Substitutions in a nanobody against a GntR-type protein

The target is an HTH gntR-type domain-containing protein from Eubacteriales: MNIILDTESNISIYEQIVKSIKNSIIQEEIMPGDLLPSIRSLARDLQISVITTKRAYEELEKEGLIYSVQGKGFYVKEPNRQKLREEQLKDFENNFESLINEGKKLELTLEDMQDILKTLYEGR

The starting nanobody, numbered sequentially along its chain, is: QVQLQESGGGLVQAGGSLRLSCAASGNTSSIYEMGWYRQAPGKEREFVAGIFKTVADYADSVKGRFTISRDNAKNTVYLQMNSLKPEDTAVYYCAAILDDSDDLYWGQGTQVTVSS

This is the structural model for those sequences.
């Protein structure tokens, strides 16, 4: 698992940690039953807040992606792959909608956007 | 040993402002970071804001209204609370993380009451 943070981003460090670990689980870079770094170890390695790191782990646990074992730490939980896939698609649609709205501000028509999509999708 | 002392709480009308202070004393070199939590009546203690080095983090409910800052010379952390709402009414606790523990160390708390 490799977490890269952007301290100049509009996205909070908290959100970046949550997204990074979630993506690592989805992409099977870390597997169910794997032990995550301790909160202290991760915070020190990334040179960030222990409190922020703790909040990120607690959110991931609340979402059912990791679980705690007292005295041992946090482990990756077996994810519901269908639910994760659905969440990824919903996130994609939201991002796509945002781009479409930007395109409308540039006065692009539906046909213009379809042409751009075809070109980009075909690797141009 | 580290001691945390909050001050600056009180009664304020909605839309008003308060500035909380937390002075740390004792073995302050063992403090890794400091922050603020709050506990409303009948609710669990919740994160409000934290500061580590120069980087601040906030709960969603207070972003844009609260600002955390630190004065290293005084070993003091501040919470500037603007545009206060009745739902901000709580006991506000200073918290610290020490170098040798993942546990939060707490001050005694200071009451903030926001009237409508």
């Amino acid at each position: 698992m490799n977490i890269i943070l952007d301290t100049e981003s509009n996205i909070s460090i908290y959100e970046q940690i949550v997204k990074s670990i979630k993506n690592s689980i989805i992409q099977e870079e870390i597997m169910p039953g794997d032990l995550l770094p301790s909160i202290r170890s991760l915070a020190r390695d990334l040179q960030i807040s222990v409190i922020t790191t703790k909040r990120a782990y607690e959110e991931l646990e609340k979402e059912g992606l990791i679980y705690s074992v007292q005295g041992k730490g946090f482990y990756v939980k077996e994810p519901n792959r269908q639910k994760l896939r659905e969440e990824q698609l919903k996130d994609f649609e939201n991002n796509f909608e945002s781009l479409i709205n930007e395109g409308k501000k540039l006065e692009l028509t539906l046909e213009d956007m379809q042409d751009i999509l075809k070109t980009l999708y075909e690797g141009r | 040993q580290v001691q945390l002392q909050e001050s600056g709480g009180g009664l304020v009308q909605a839309g008003g402002s308060l500035r909380l202070s937390c002075a740390a004393s004792g073995n302050t070199s063992s403090i890794y970071e400091m922050g603020w939590y709050r506990q409303a009546p009948g609710k669990e203690r919740e994160f409000v804001a934290g500061i580590f080095k120069t980087v601040a983090d906030y709960a969603d409910s207070v972003k844009g209204r609260f600002t955390i800052s630190r004065d290293n010379a005084k070993n003091t952390v501040y919470l500037q609370m603007n545009s206060l709402k009745p739902e901000d009414t709580a006991v506000y606790y200073c918290a610290a993380i020490l170098d040798d523990s993942d546990d939060l160390y707490w001050g005694q708390g200071t009451q903030v009451t926001v009237s409508s």

All structures and effects here come from computer prediction, with nothing measured in a lab.

What does E33->K in the binder's CDR1 do? The mutant is predicted to bind far worse than the start. E33 hydrogen-bonds to target S49 and to the backbone of target V50 and I51, whereas lysine yields no reliable complex. This spot probably needs a hydrogen-bond acceptor, which lysine cannot supply.

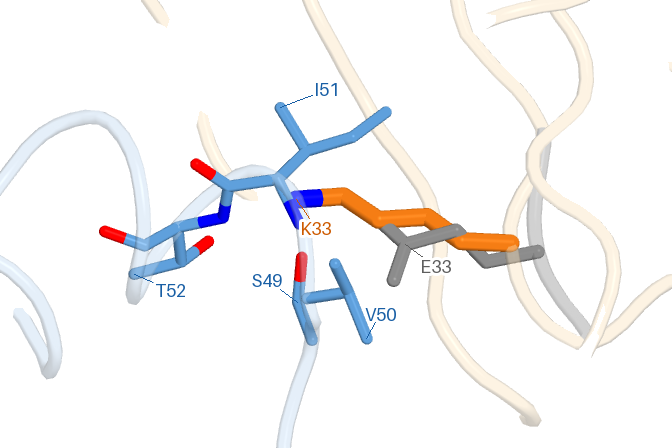
E33->K, overlaid on the earlier design's pose, is shown near target S49, V50, I51 and T52, with the old side chain gray, the new one orange and the target blue. The close-ups each come from a single predicted structure, whose polar contacts are dashed; a bond that most other predictions lack is treated as absent in the text.

How does F52->I + S101->R fare? Predicted binding is much weaker, so the starting design stays. In CDR2, F52 rests against target I48 and S49, and in CDR3 the backbone of S101 bonds to target R40. The mutant cannot be placed with confidence. Arginine might repel R40, but neither substitution is tested alone.

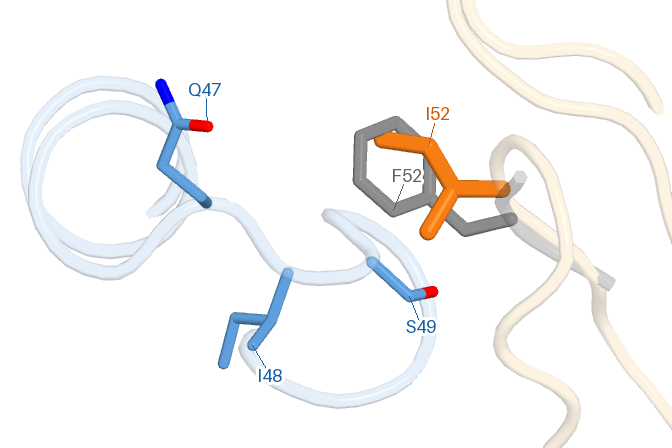
F52->I is shown with target Q47, I48 and S49.

What follows from G50->D + I51->L in CDR2? This pair is predicted to improve binding and becomes the best design so far. Neither original residue touches the target consistently, nor does L51. D50, however, hydrogen-bonds to target S49 and T52 and lies against target I51, while binder D57 gives up its bond to T52. A carboxylate suits those hydroxyls, making D50 the likelier contributor.

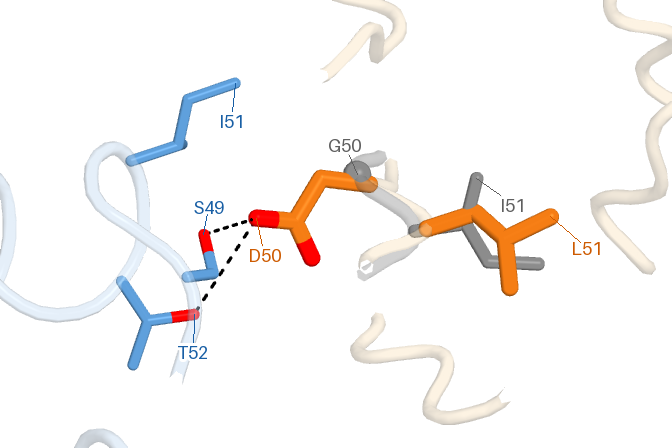
G50->D + I51->L is shown with target S49, I51 and T52.

What about D102->G + D103->Q in CDR3? The mutant is expected to be a weaker binder and is dropped. D102 packs against target I39 and forms a salt bridge with target R40, which glycine only grazes. The backbone bonds from binder L98 and S101 to R40 also vanish. Position 103 makes no lasting contact either way, so the loosened hold on R40 is the probable cause.

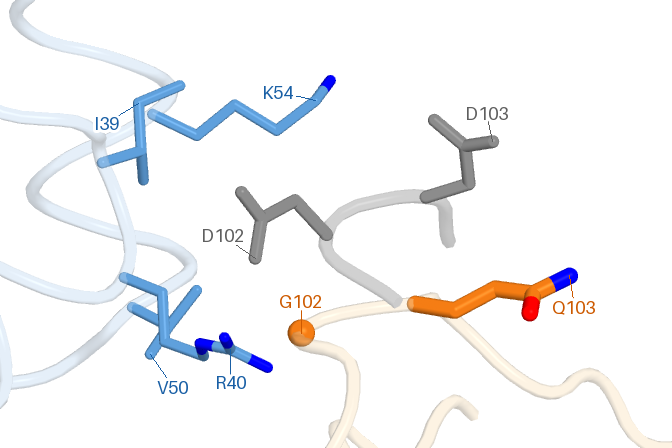
D102->G + D103->Q is shown with target I39, R40, V50 and K54.

How does Y32->F + I97->F compare with the best design so far? It is far less likely to bind, by the model. CDR1 position 32 still touches target V50, and CDR3 position 97 keeps target V50 and I51 while also reaching target K54. These contacts do not explain the drop.

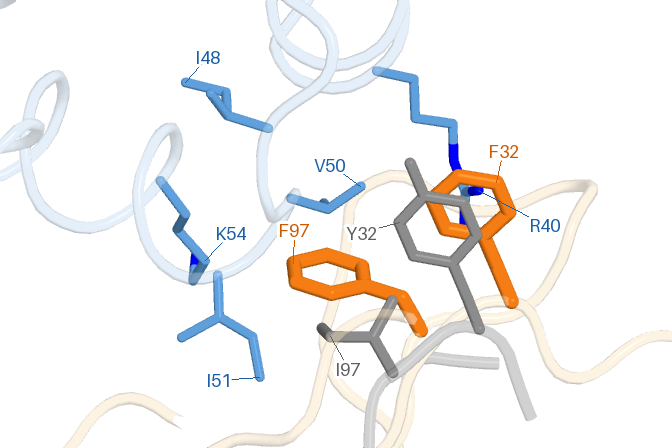
Y32->F + I97->F is shown with target R40, I48, V50, I51 and K54.

What happens with E33->R + S101->G? The pair is predicted to impair binding severely, and no dependable pose emerges. Like lysine, arginine cannot accept the hydrogen bonds that E33 takes from target S49, V50 and I51. Glycine may also loosen the CDR3 backbone that meets target R40.

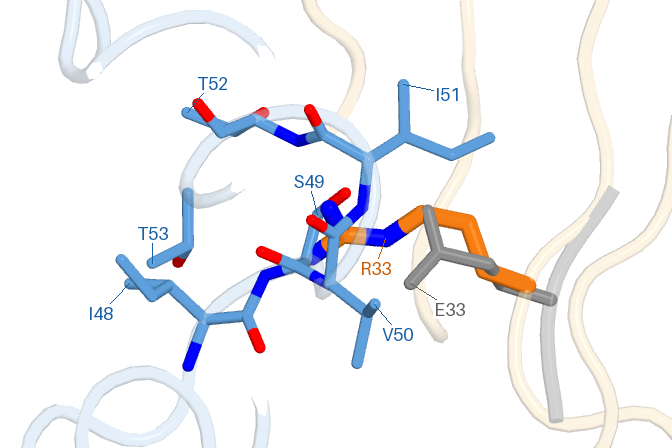
E33->R, overlaid on the earlier design's pose, is shown with target I48 through T53.

Where does D50->Y + L98->R lead? Predicted binding is weaker, and the pair is set aside. Tyrosine covers target S49, I51 and T52 and bonds to T52, but lacks aspartate's bond to S49. Binder D57 also loses its salt bridge with target R55. Position 98 retains its backbone bond to target R40, though an added positive charge there may be unwelcome.

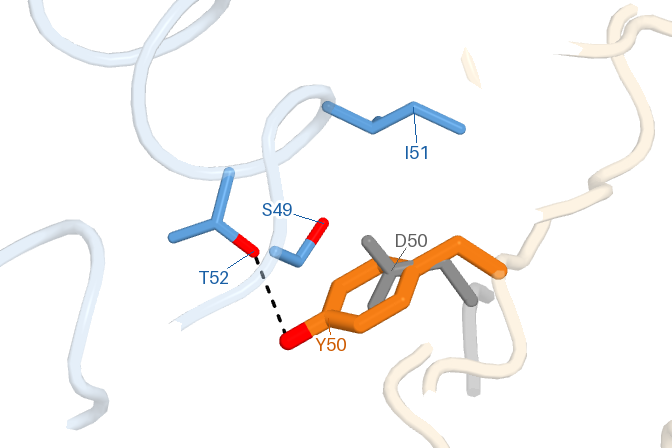
D50->Y is shown with target S49, I51 and T52.

What is the effect of F52->M + D102->S? This mutant is predicted to bind worse. Methionine meets target I48 and S49 as phenylalanine does, but serine only brushes target R40 and its neighbors. The missing salt bridge is the more plausible reason, as with glycine at position 102.

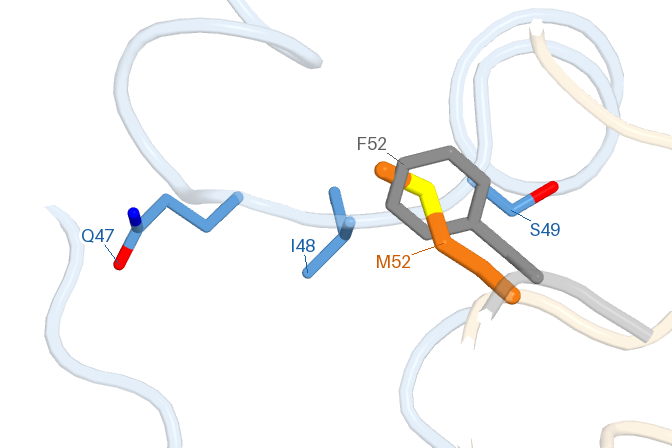
F52->M is shown with target Q47, I48 and S49.

How does E33->P + D99->I turn out? It is expected to be a much weaker binder. Proline keeps none of E33's contacts with target S49, V50 and I51, and binder Y32 slips off V50. CDR3 position 99 still bonds to target R40 through its backbone, so suspicion falls mainly on the proline.

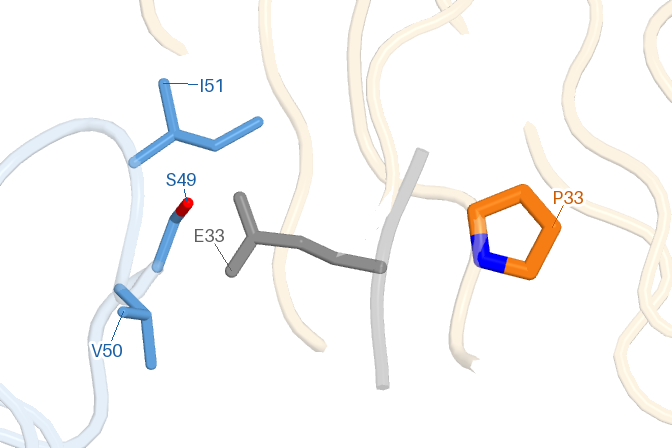
E33->P is shown with target S49, V50 and I51.

What comes of F52->L + L98->A? The model makes binding far less likely. F52's packing against target I48 and S49 and L98's backbone bond to target R40 give way to an uncertain pose, leaving no contacts to show which substitution is responsible.

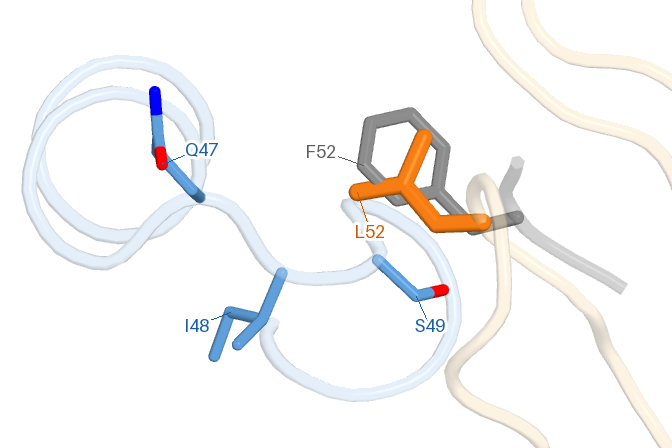
F52->L is shown with target Q47, I48 and S49.

What does F52->G do alone? The mutant is predicted to bind better and is carried forward. Glycine scarcely touches target Q47, I48 and S49, but binder D50 now packs against S49 and bonds to the backbone of target T52, and framework Y37 reaches target I51. E33's bond to S49 and D57's salt bridge with target R55 are lost. Removing the side chain may let CDR2 settle closer, which isoleucine, methionine and leucine would not allow.

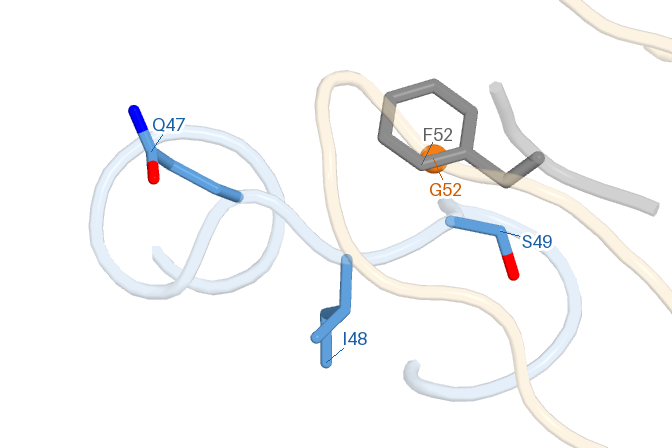
F52->G is shown with target Q47, I48 and S49.

How does D57->F + L98->V perform? Predicted binding is far weaker than for the best design so far. There, D57 in CDR2 hydrogen-bonds to the backbone of target I13 and Y14. Phenylalanine cannot, and lies against target I13, I48 and S49 instead, while binder K53 loses its backbone bond with target Q47. V98 still bonds to target R40, which points toward position 57.

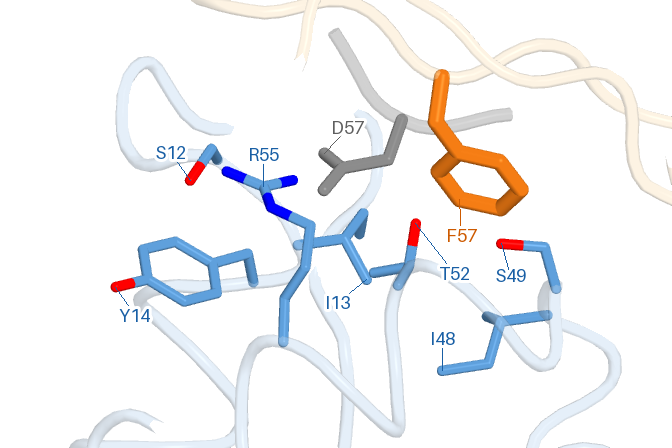
D57->F is shown with target S12, I13, Y14, I48, S49, T52 and R55.

What about L51->F + T54->G in CDR2? The pair is predicted to impair binding. Binder position 51 has little contact before or after. T54, however, hydrogen-bonds with target Q47, including backbone to backbone, and glycine falls away. Binder K53 loses its backbone bond with Q47 too, and binder V55 leaves target T7 and I13. A more flexible loop may hold this edge poorly.

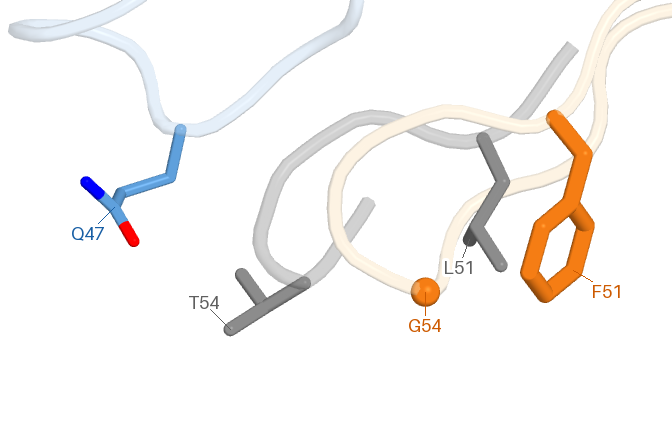
L51->F + T54->G is shown with target Q47.

What results from D57->N + D102->T? This mutant is expected to be a far weaker binder. Asparagine bonds to target T52 in place of the I13 and Y14 backbone. Threonine keeps a backbone bond to target K54 but cannot form the salt bridge with target R40. Binder K53 and T54 also lose their backbone pairing with target Q47. Either missing negative charge could matter.

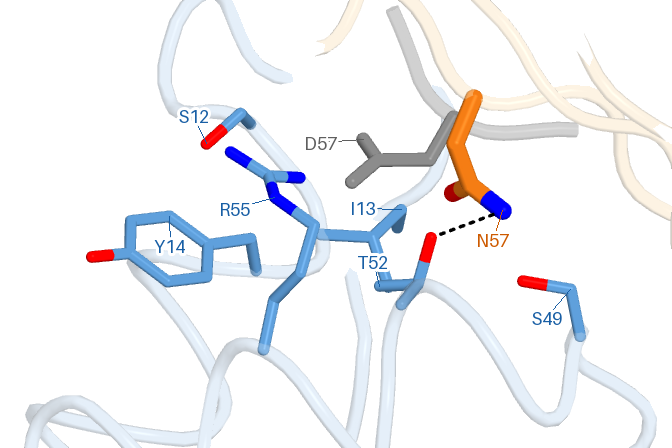
D57->N is shown with target S12, I13, Y14, S49, T52 and R55.

How does E33->D + V55->I fare? It is more likely to bind, by the model, and becomes the best design so far. The shorter acid keeps the bond to target V50's backbone, though not to target I51's. In CDR2, isoleucine packs against target T7, I13 and I48 as valine does, perhaps filling the space better. Binder D57 regains its salt bridge with target R55, while D50 loses its bond to target S49. The credit cannot be divided between the substitutions.

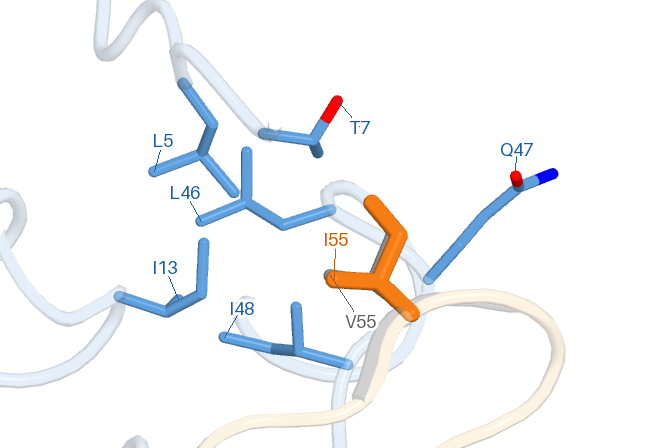
V55->I is shown with target L5, T7, I13, L46, Q47 and I48.

What does Y58->N in CDR2 do? Predicted binding is about the same, and the substitution is not kept. Both side chains merely skim target S12, so this position seems peripheral, although framework K63 picks up a contact with target N10.

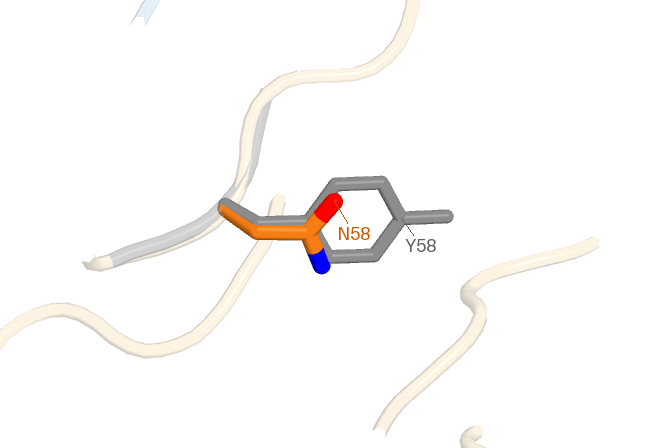
Y58->N is shown with no target residue close enough to draw.

The best design overall carries E33->D + G50->D + I51->L + F52->G + V55->I and is predicted to bind far better than the start, with a confidently modelled interface.

Its sequence is: QVQLQESGGGLVQAGGSLRLSCAASGNTSSIYDMGWYRQAPGKEREFVADLGKTIADYADSVKGRFTISRDNAKNTVYLQMNSLKPEDTAVYYCAAILDDSDDLYWGQGTQVTVSS

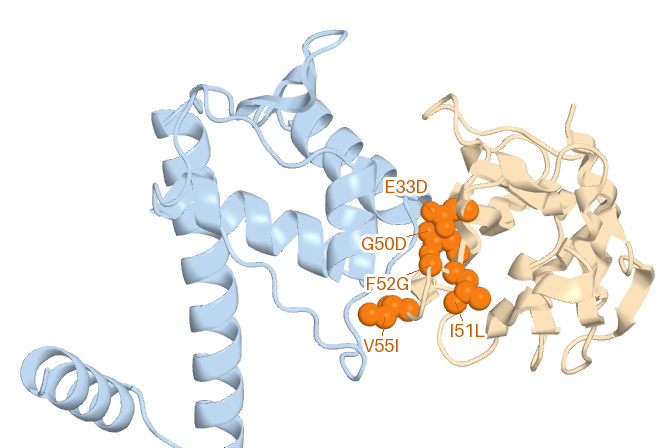
The whole final complex has the target in pale blue and the binder in pale orange, with side chains that differ from the start as orange spheres.

Against this target, the predictions favor acidic side chains around a hydrophobic patch. Binder position 33 suits an acid facing the backbone of target V50, and D50 meets target T52. D57 engages target R55 and the I13 and Y14 backbone, while D102 pairs with target R40. Binder Y32, Y37, F47, I97 and L104 cover the patch formed by target V50 and I51.

In CDR2, the predictions favor glycine at 52, threonine at 54 and a branched hydrophobic residue at 55 against target T7, I13 and I48, with the backbone of binder residues 53 to 55 bonded to target Q47.

They disfavor a positive charge or proline at binder position 33, bulk at 52, and loss of the acids at 50, 57 or 102. Most of these changes come paired with another, so the firmest lessons are to avoid lysine at 33 and to prefer glycine over phenylalanine at 52.